The binder covers a surface of the target, a Roadblock/LC7 domain-containing protein from Trichomonas vaginalis, where an exposed strand edge runs beside a largely hydrophobic helix face. All structures and binding outcomes here are computational estimates, and none has been measured.

Target sequence: MSDIDAVLKNFGAQPGVIGSMVLKLNGQTVKSTFSDQETLKYAGLITEFVRKAKSSLENTLVSSPLNVIRIRSHKNEIIITPDNDYLLVVVQDASASP

Starting binder, 94 residues: DNFLDDPGVHLEIMVQFGDNPALGVLVVLLIFYDRVKDPALRARAKDLIDRLRALIRAGAPVPIEEFARAFEALAREAQRLNPDENYIRDVLPQ

This is the structural model for those sequences.
Amino acid sequence: MSDIDAVLKNFGAQPGVIGSMVLKLNGQTVKSTFSDQETLKYAGLITEFVRKAKSSLENTLVSSPLNVIRIRSHKNEIIITPDNDYLLVVVQDASASP
Amino acid sequence: DNFLDDPGVHLEIMVQFGDNPALGVLVVLLIFYDRVKDPALRARAKDLIDRLRALIRAGAPVPIEEFARAFEALAREAQRLNPDENYIRDVLPQ
């Protein structure tokens, strides 16, 4: 992510996107389109989940990169794309995602 | 409003590691195992985890849908036993 503002603008232009944010794995928010309260809540839950997902394979003989996590409910879908120590998070309306 | 925290919310999750869908199912099972407290459910989850790991290590074909269905049955039972917990219930296709 060499230009965080440009990345968030590009995702915000896509249909169905409710918001987006860039997080560090330690839970710090780099930038967010959500309120501070919502951002803190998402950041904590998302970084905990990502750390658990990555650590789950540490005891296996298979090494593969984590490419994407999709979390879908009846209302929303969260798409999480890791990039080094950063996480790109996009929240979409569930009807906008296949 | 945060569906990750809401009790009883049905969550469908896909986790993609490389192009191996078996790794996504394994991760979901491991996260479930970490959260579930019921000894019988833990034993069933561990059996699935051990069998899936063995197939992955051997490079053998993995019946992904069979493992996914078995996990979904576990998650549904776990939710029934603890309705206030948010368990992953389905594995999304990749």

The binder's first strand, around positions 12 to 16, pairs with target N67 to R72, while its first helix lies against target F49 to L57. Every mutation is in the binder, and each variant is built on and compared with the template, the best design so far.

Q: Binder L30, in the first helix, rests against target S56. Does L30N leave predicted binding better or worse?

A: Far better. N30 hydrogen-bonds to S56, and binder G18 gains a backbone hydrogen bond to target S64. A small polar amide probably suits the serine hydroxyl better than leucine does. This variant becomes the template.

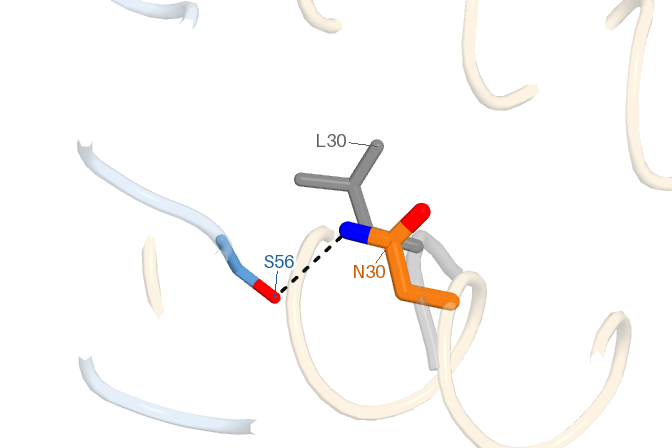
L30N beside target S56, with the old side chain gray, the new one orange and target residues blue. Throughout, dashed lines are the polar contacts of just the one model drawn; some don't hold up in repeat predictions, and the text doesn't count them.

Q: Binder F17 nestles among target A53, L57 and S64 to L66, binder D34 forms a salt bridge with target K52, and binder R57 meets target N59 to L61. G8 has no steady partner. Does modelled binding rise or fall with G8A+F17M+D34E+R57E?

A: It most likely falls sharply, and no reliable complex emerges. Losing the aromatic ring from its hydrophobic niche is a plausible cause, though the mutations cannot be separated.

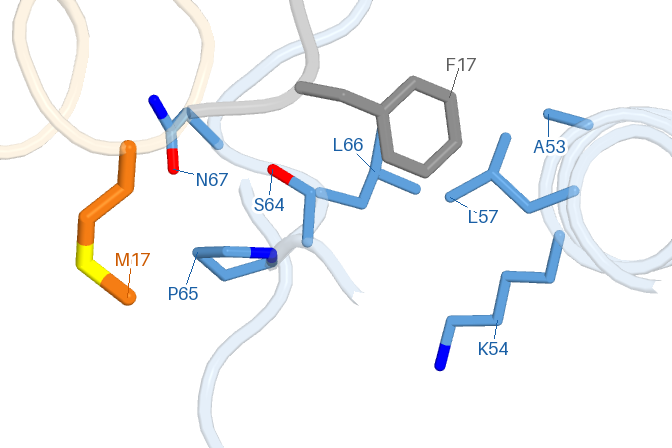
F17M laid onto the template's pose, near target A53, L57 and S64 to N67.

Q: Binder Q16 touches target N67 and V68 and pairs with their backbone, while binder R57 hydrogen-bonds to the backbone of target N59. How does Q16M+R57E compare in predicted affinity?

A: It falls short of the template. M16 keeps the pairing but loses the other contact with N67. E57 still touches target T60 and L61, but its hydrogen bond is gone, as is that from binder N30 to target S56. These polar losses may explain the decline.

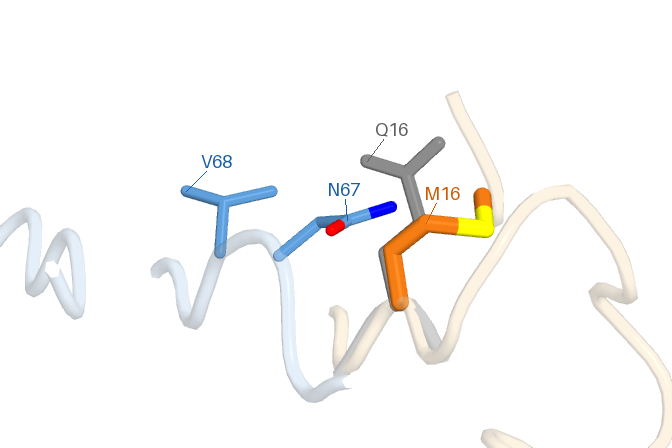
Q16M with target N67 and V68.

Q: Binder V15 lies against target F49 and I69, and binder V27 against target A53. Is V15R+V27Q expected to bind better or worse?

A: Far worse, with no dependable placement on the target. Both mutations put longer, polar side chains into hydrophobic surroundings, where burying them is probably costly.

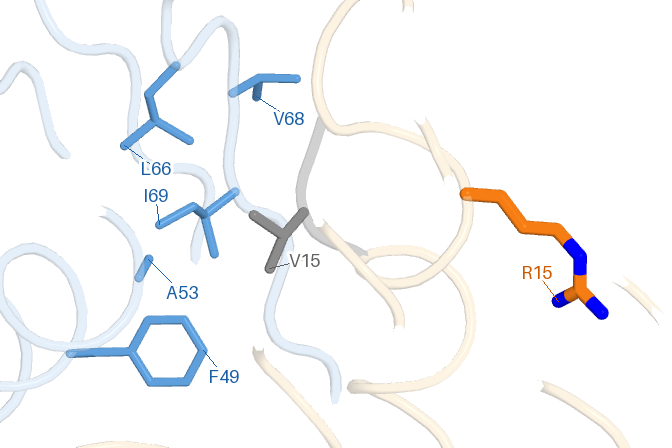
V15R laid onto the template's pose, near target F49, A53 and I69.

Q: Binder D1 has no steady target contact in the template. Does computed binding get worse or better with D1N?

A: Most likely neither. N1 finds no lasting partner either, although binder Q16 gains a hydrogen bond to target N67. The charge on this side chain seems to matter little here, and the template stays.

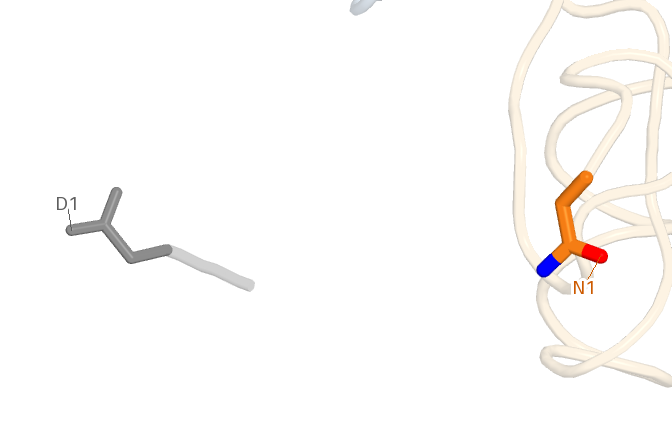
D1N with the template laid onto the variant's pose, and no target residue close enough to draw.

Q: Binder M14 pairs with and touches target R70, and binder V15 contacts target F49 and I69. How does M14I+V15Y compare in modelled affinity?

A: It falls far short, and the strand slips along the target. I14 now pairs with target N67 and V68, Y15 moves toward target L57 and V62, and binder H10 replaces E12 opposite target R72. Tyrosine may be too bulky for valine's place, though M14I could contribute.

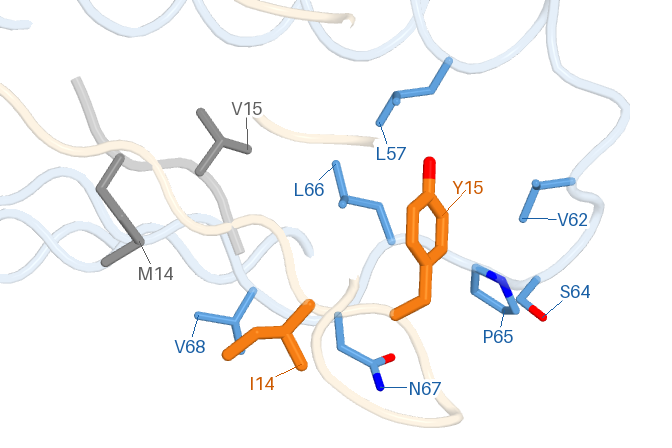
V15Y and M14I with the template laid onto the variant's pose, near target L57, V62 and S64 to V68.

Q: Binder I13 touches target F49 and I71, binder F17 fills the niche by target L57 and L66, and binder V27 and I56 meet target A53 and T60, respectively. Does I13M+F17E+V27A+I56V help or hurt predicted binding?

A: It hurts greatly, leaving the binding arrangement uncertain. A carboxylate in the hydrophobic niche is a likely culprit, and the smaller side chains at 27 and 56 may loosen the fit further.

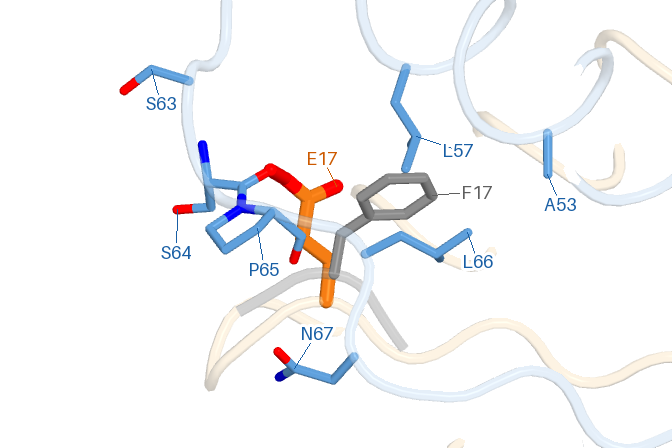
F17E among target A53, L57 and S63 to N67.

Q: Binder Q16 lies along target N67 and V68, and binder N30 hydrogen-bonds to target S56. Is binding predicted to weaken or strengthen with Q16A+N30R?

A: To weaken, most likely. R30 still hydrogen-bonds to S56, while A16 retains only backbone pairing. The missing glutamine side chain may be responsible, but arginine could also be a poorer fit.

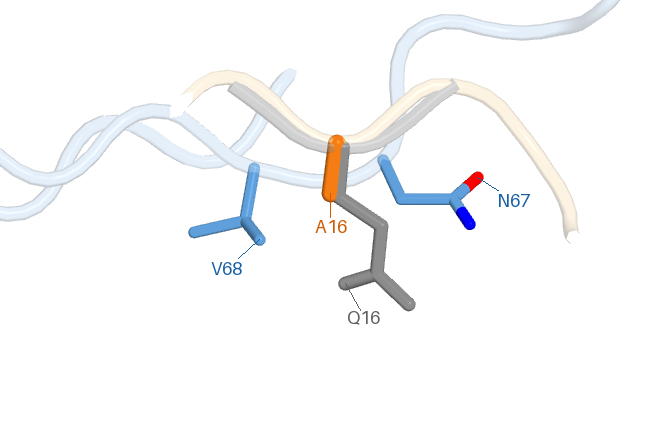
Q16A beside target N67 and V68.

Q: Binder E12 pairs with target R72, and binder L23, V27 and I31 touch target L57, A53 and F49, respectively. How does E12D+L23Y+V27I+I31L compare in expected affinity?

A: It lands far below the template, with no trustworthy bound structure. Larger side chains at 23 and 27 may crowd the helices, and aspartate generally suits strands poorly.

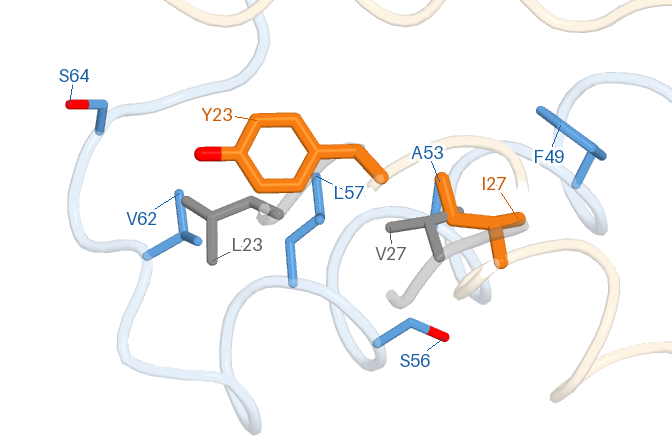
V27I and L23Y facing target F49, A53, S56, L57 and V62.

Q: Binder L11, M14, N30 and I56 contact target S73, R70, S56 and T60, in that order. Does L11Q+M14E+N30Y+I56T leave computed binding better or worse?

A: Far worse, and the binder cannot be placed reliably. Glutamate might seem a natural partner for R70, but any attraction appears outweighed, perhaps by lost hydrophobic contact or the bulk of Y30.

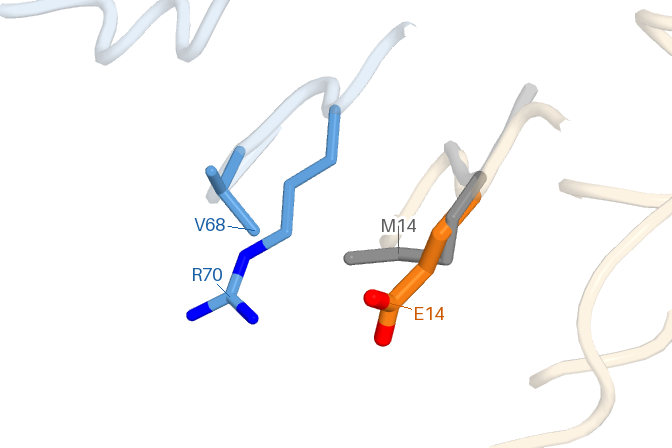
M14E near target V68 and R70.

Q: Binder L4, in the opening loop, has no steady partner in the template. Does modelled binding improve or decline with L4P?

A: It most likely declines. Yet P4 reaches target S73, binder F3 gains target L45, and binder Q16 hydrogen-bonds to target N67. These added contacts do not explain the result.

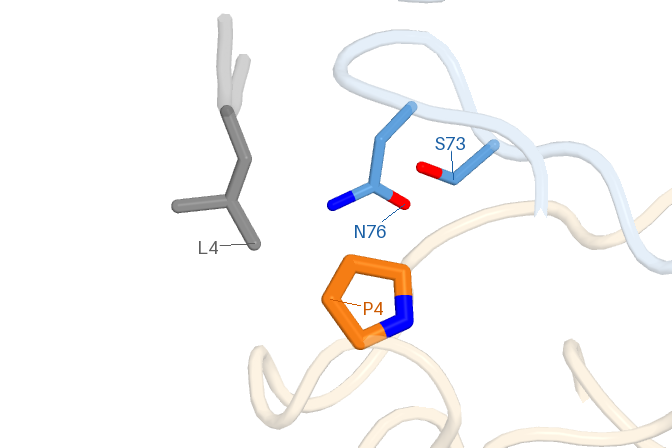
L4P with the template laid onto the variant's pose, near target S73 and N76.

Q: Binder L11 touches target S73, and binder N30 hydrogen-bonds to target S56. How does L11Q+N30L compare in predicted affinity?

A: It trails the template. Q11 only grazes target I71 and R72, and L30 touches S56 without a hydrogen bond. This fits the earlier advantage of asparagine, although L11Q may share the blame.

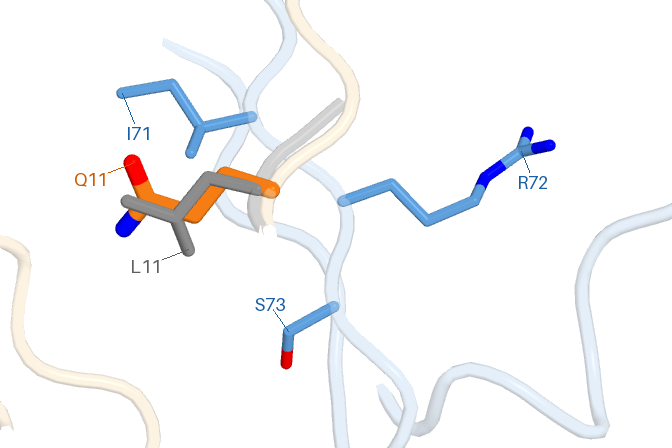
L11Q near target I71, R72 and S73.

Q: Binder V15 sits against target F49 and I69, and binder R57 engages target N59 to L61. Is V15A+R57M expected to bind better or worse?

A: Far worse. The strand slips again, with binder H10 opposite target R72 and the backbone of A15 bonding to target N67. M57 keeps only target T60. Alanine may be too small to hold the strand in register, though its effect is not isolated.

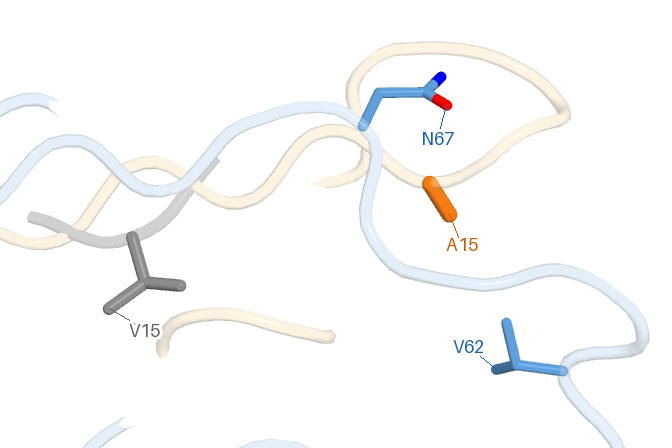
V15A with the template laid onto the variant's pose, near target V62 and N67.

Q: Binder Q16 both pairs with and rests against target N67 and V68. Does predicted binding get worse or better with Q16I?

A: Much worse, most likely, as no convincing complex forms. Isoleucine normally suits strands, so the problem is probably local: it lacks glutamine's amide, and its branch near the backbone may crowd the pairing.

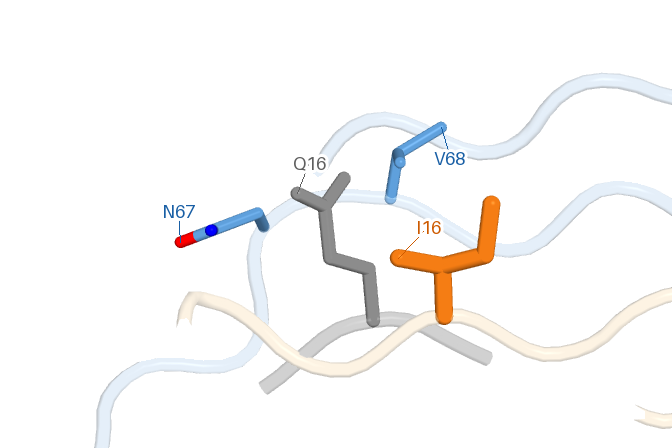
Q16I laid onto the template's pose, beside target N67 and V68.

Q: Binder N30 bonds to target S56 and binder I31 touches target F49, while binder L41 and N82 have no steady target contact. How does N30H+I31R+L41I+N82H compare in computed affinity?

A: It falls short. H30 touches S56 without the hydrogen bond, and R31 still meets F49 but brings a charge to a hydrophobic patch. Either could account for the drop.

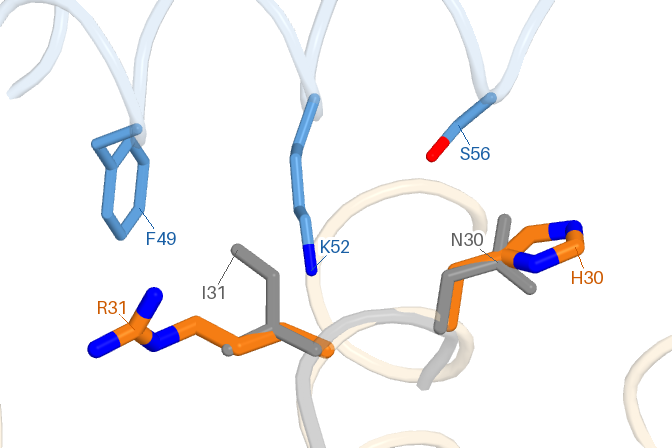
I31R and N30H facing target F49, K52 and S56.

Q: Binder I31 touches target F49, whereas binder D1, L4 and L81 lack steady target partners. Does D1N+L4P+I31Y+L81H leave modelled binding better or worse?

A: Better, and it becomes the template. Y31 stays against F49, and binder F3 gains target Y42 and L45. N1 brushes target K75 and N76, P4 brushes target I71, and H81 has no steady contact. An aromatic ring beside F49 may help, but no variant isolates it. Since D1N alone was neutral and L4P alone unfavorable, the gain presumably involves the other mutations or the combination.

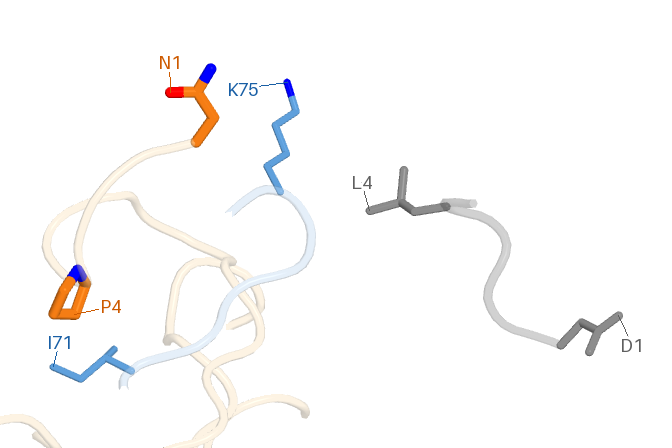
D1N and L4P with the earlier binder laid onto the variant's pose, near target I71 and K75.

Q: Binder V15 still rests against target F49 and I69. Is binding computed to strengthen or weaken with V15I?

A: To weaken, most likely. I15 keeps both partners, but binder F17 loses touch with target P65. The site appears snug enough for an extra methyl group to disturb its neighbors.

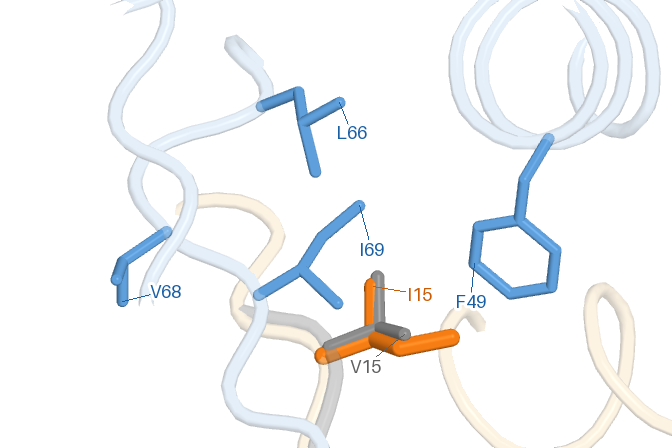
V15I among target F49, L66, V68 and I69.

Q: Binder A78, in the third helix, and binder N86, in a loop, make no steady target contact. How does A78S+N86A compare in predicted affinity?

A: It outperforms the template and replaces it. Neither new residue gains a steady partner, although binder N1 now hydrogen-bonds to target E38. The effect is presumably indirect, and the contacts do not show how it arises.

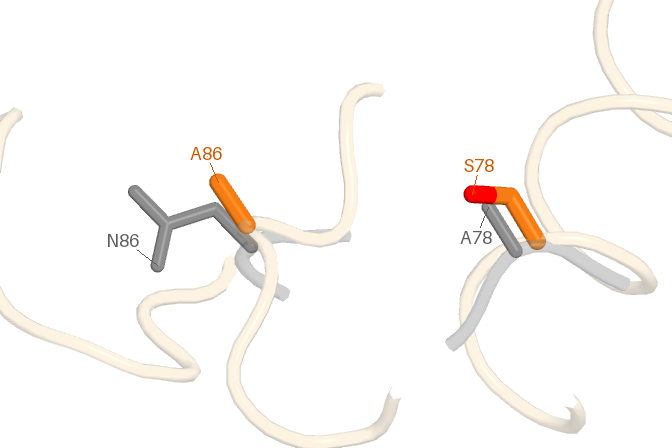
A78S and N86A, with no target residue close enough to draw.

Q: Binder N2 contacts target K75 and N76, binder P4 touches target I71 and I78, and binder M14 and Q16 pair with target R70 and with N67 and V68, respectively. Is N2F+P4S+M14K+Q16L expected to bind better or worse?

A: Far worse, with no credible docked arrangement. K14 may repel R70, and L16 removes the glutamine, as in other unfavorable variants. The loop mutations could also contribute.

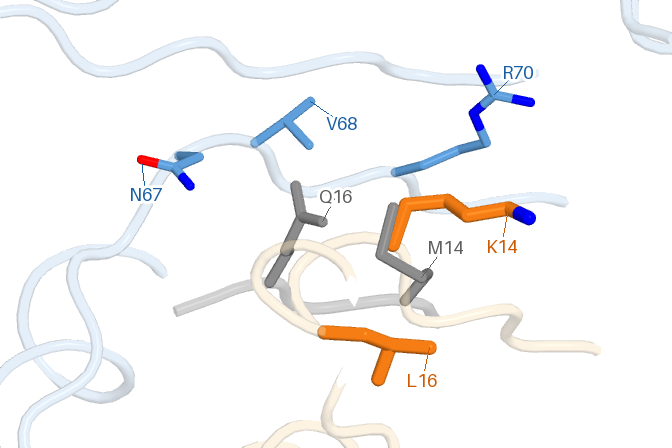
Q16L and M14K opposite target N67, V68 and R70.

The best design overall is the A78S+N86A variant, which carries D1N+L4P+L30N+I31Y+A78S+L81H+N86A relative to the start. It has a confidently modelled interface and is predicted to bind far better than the starting binder.

Final sequence: NNFPDDPGVHLEIMVQFGDNPALGVLVVLNYFYDRVKDPALRARAKDLIDRLRALIRAGAPVPIEEFARAFEALARESQRHNPDEAYIRDVLPQ

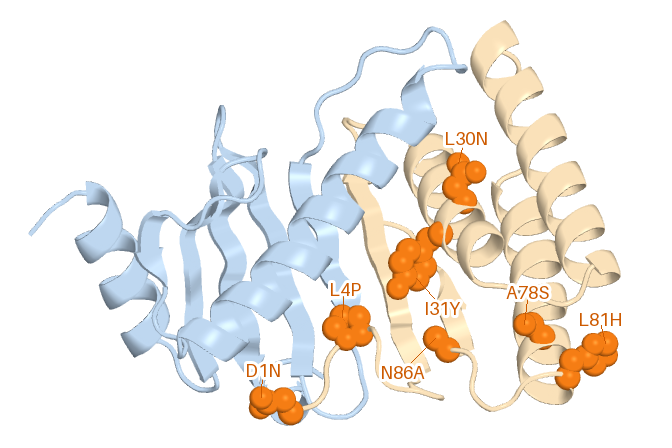
The final complex, with the target pale blue, the binder pale orange and side chains that differ from the start as orange spheres.

The predictions favor a binder strand held in register along target N67 to R72, with glutamine at binder position 16 and hydrophobic side chains facing the target helix: I13 and a snug V15 against target F49, and aromatic F17 by target L57 and L66. On the binder's first helix, they favor asparagine at 30 for target S56. The best design also has compact L23 and V27, tyrosine at 31 against target F49, D34 paired with target K52 and, on the next helix, R57 bonded to the backbone of target N59, though none of these was tested alone.

The clearest things to avoid are isoleucine at binder positions 15 and 16. Variants combining several mutations also argue against other sizes at 15, charges in the hydrophobic patch, and replacing M14, F17 or N30.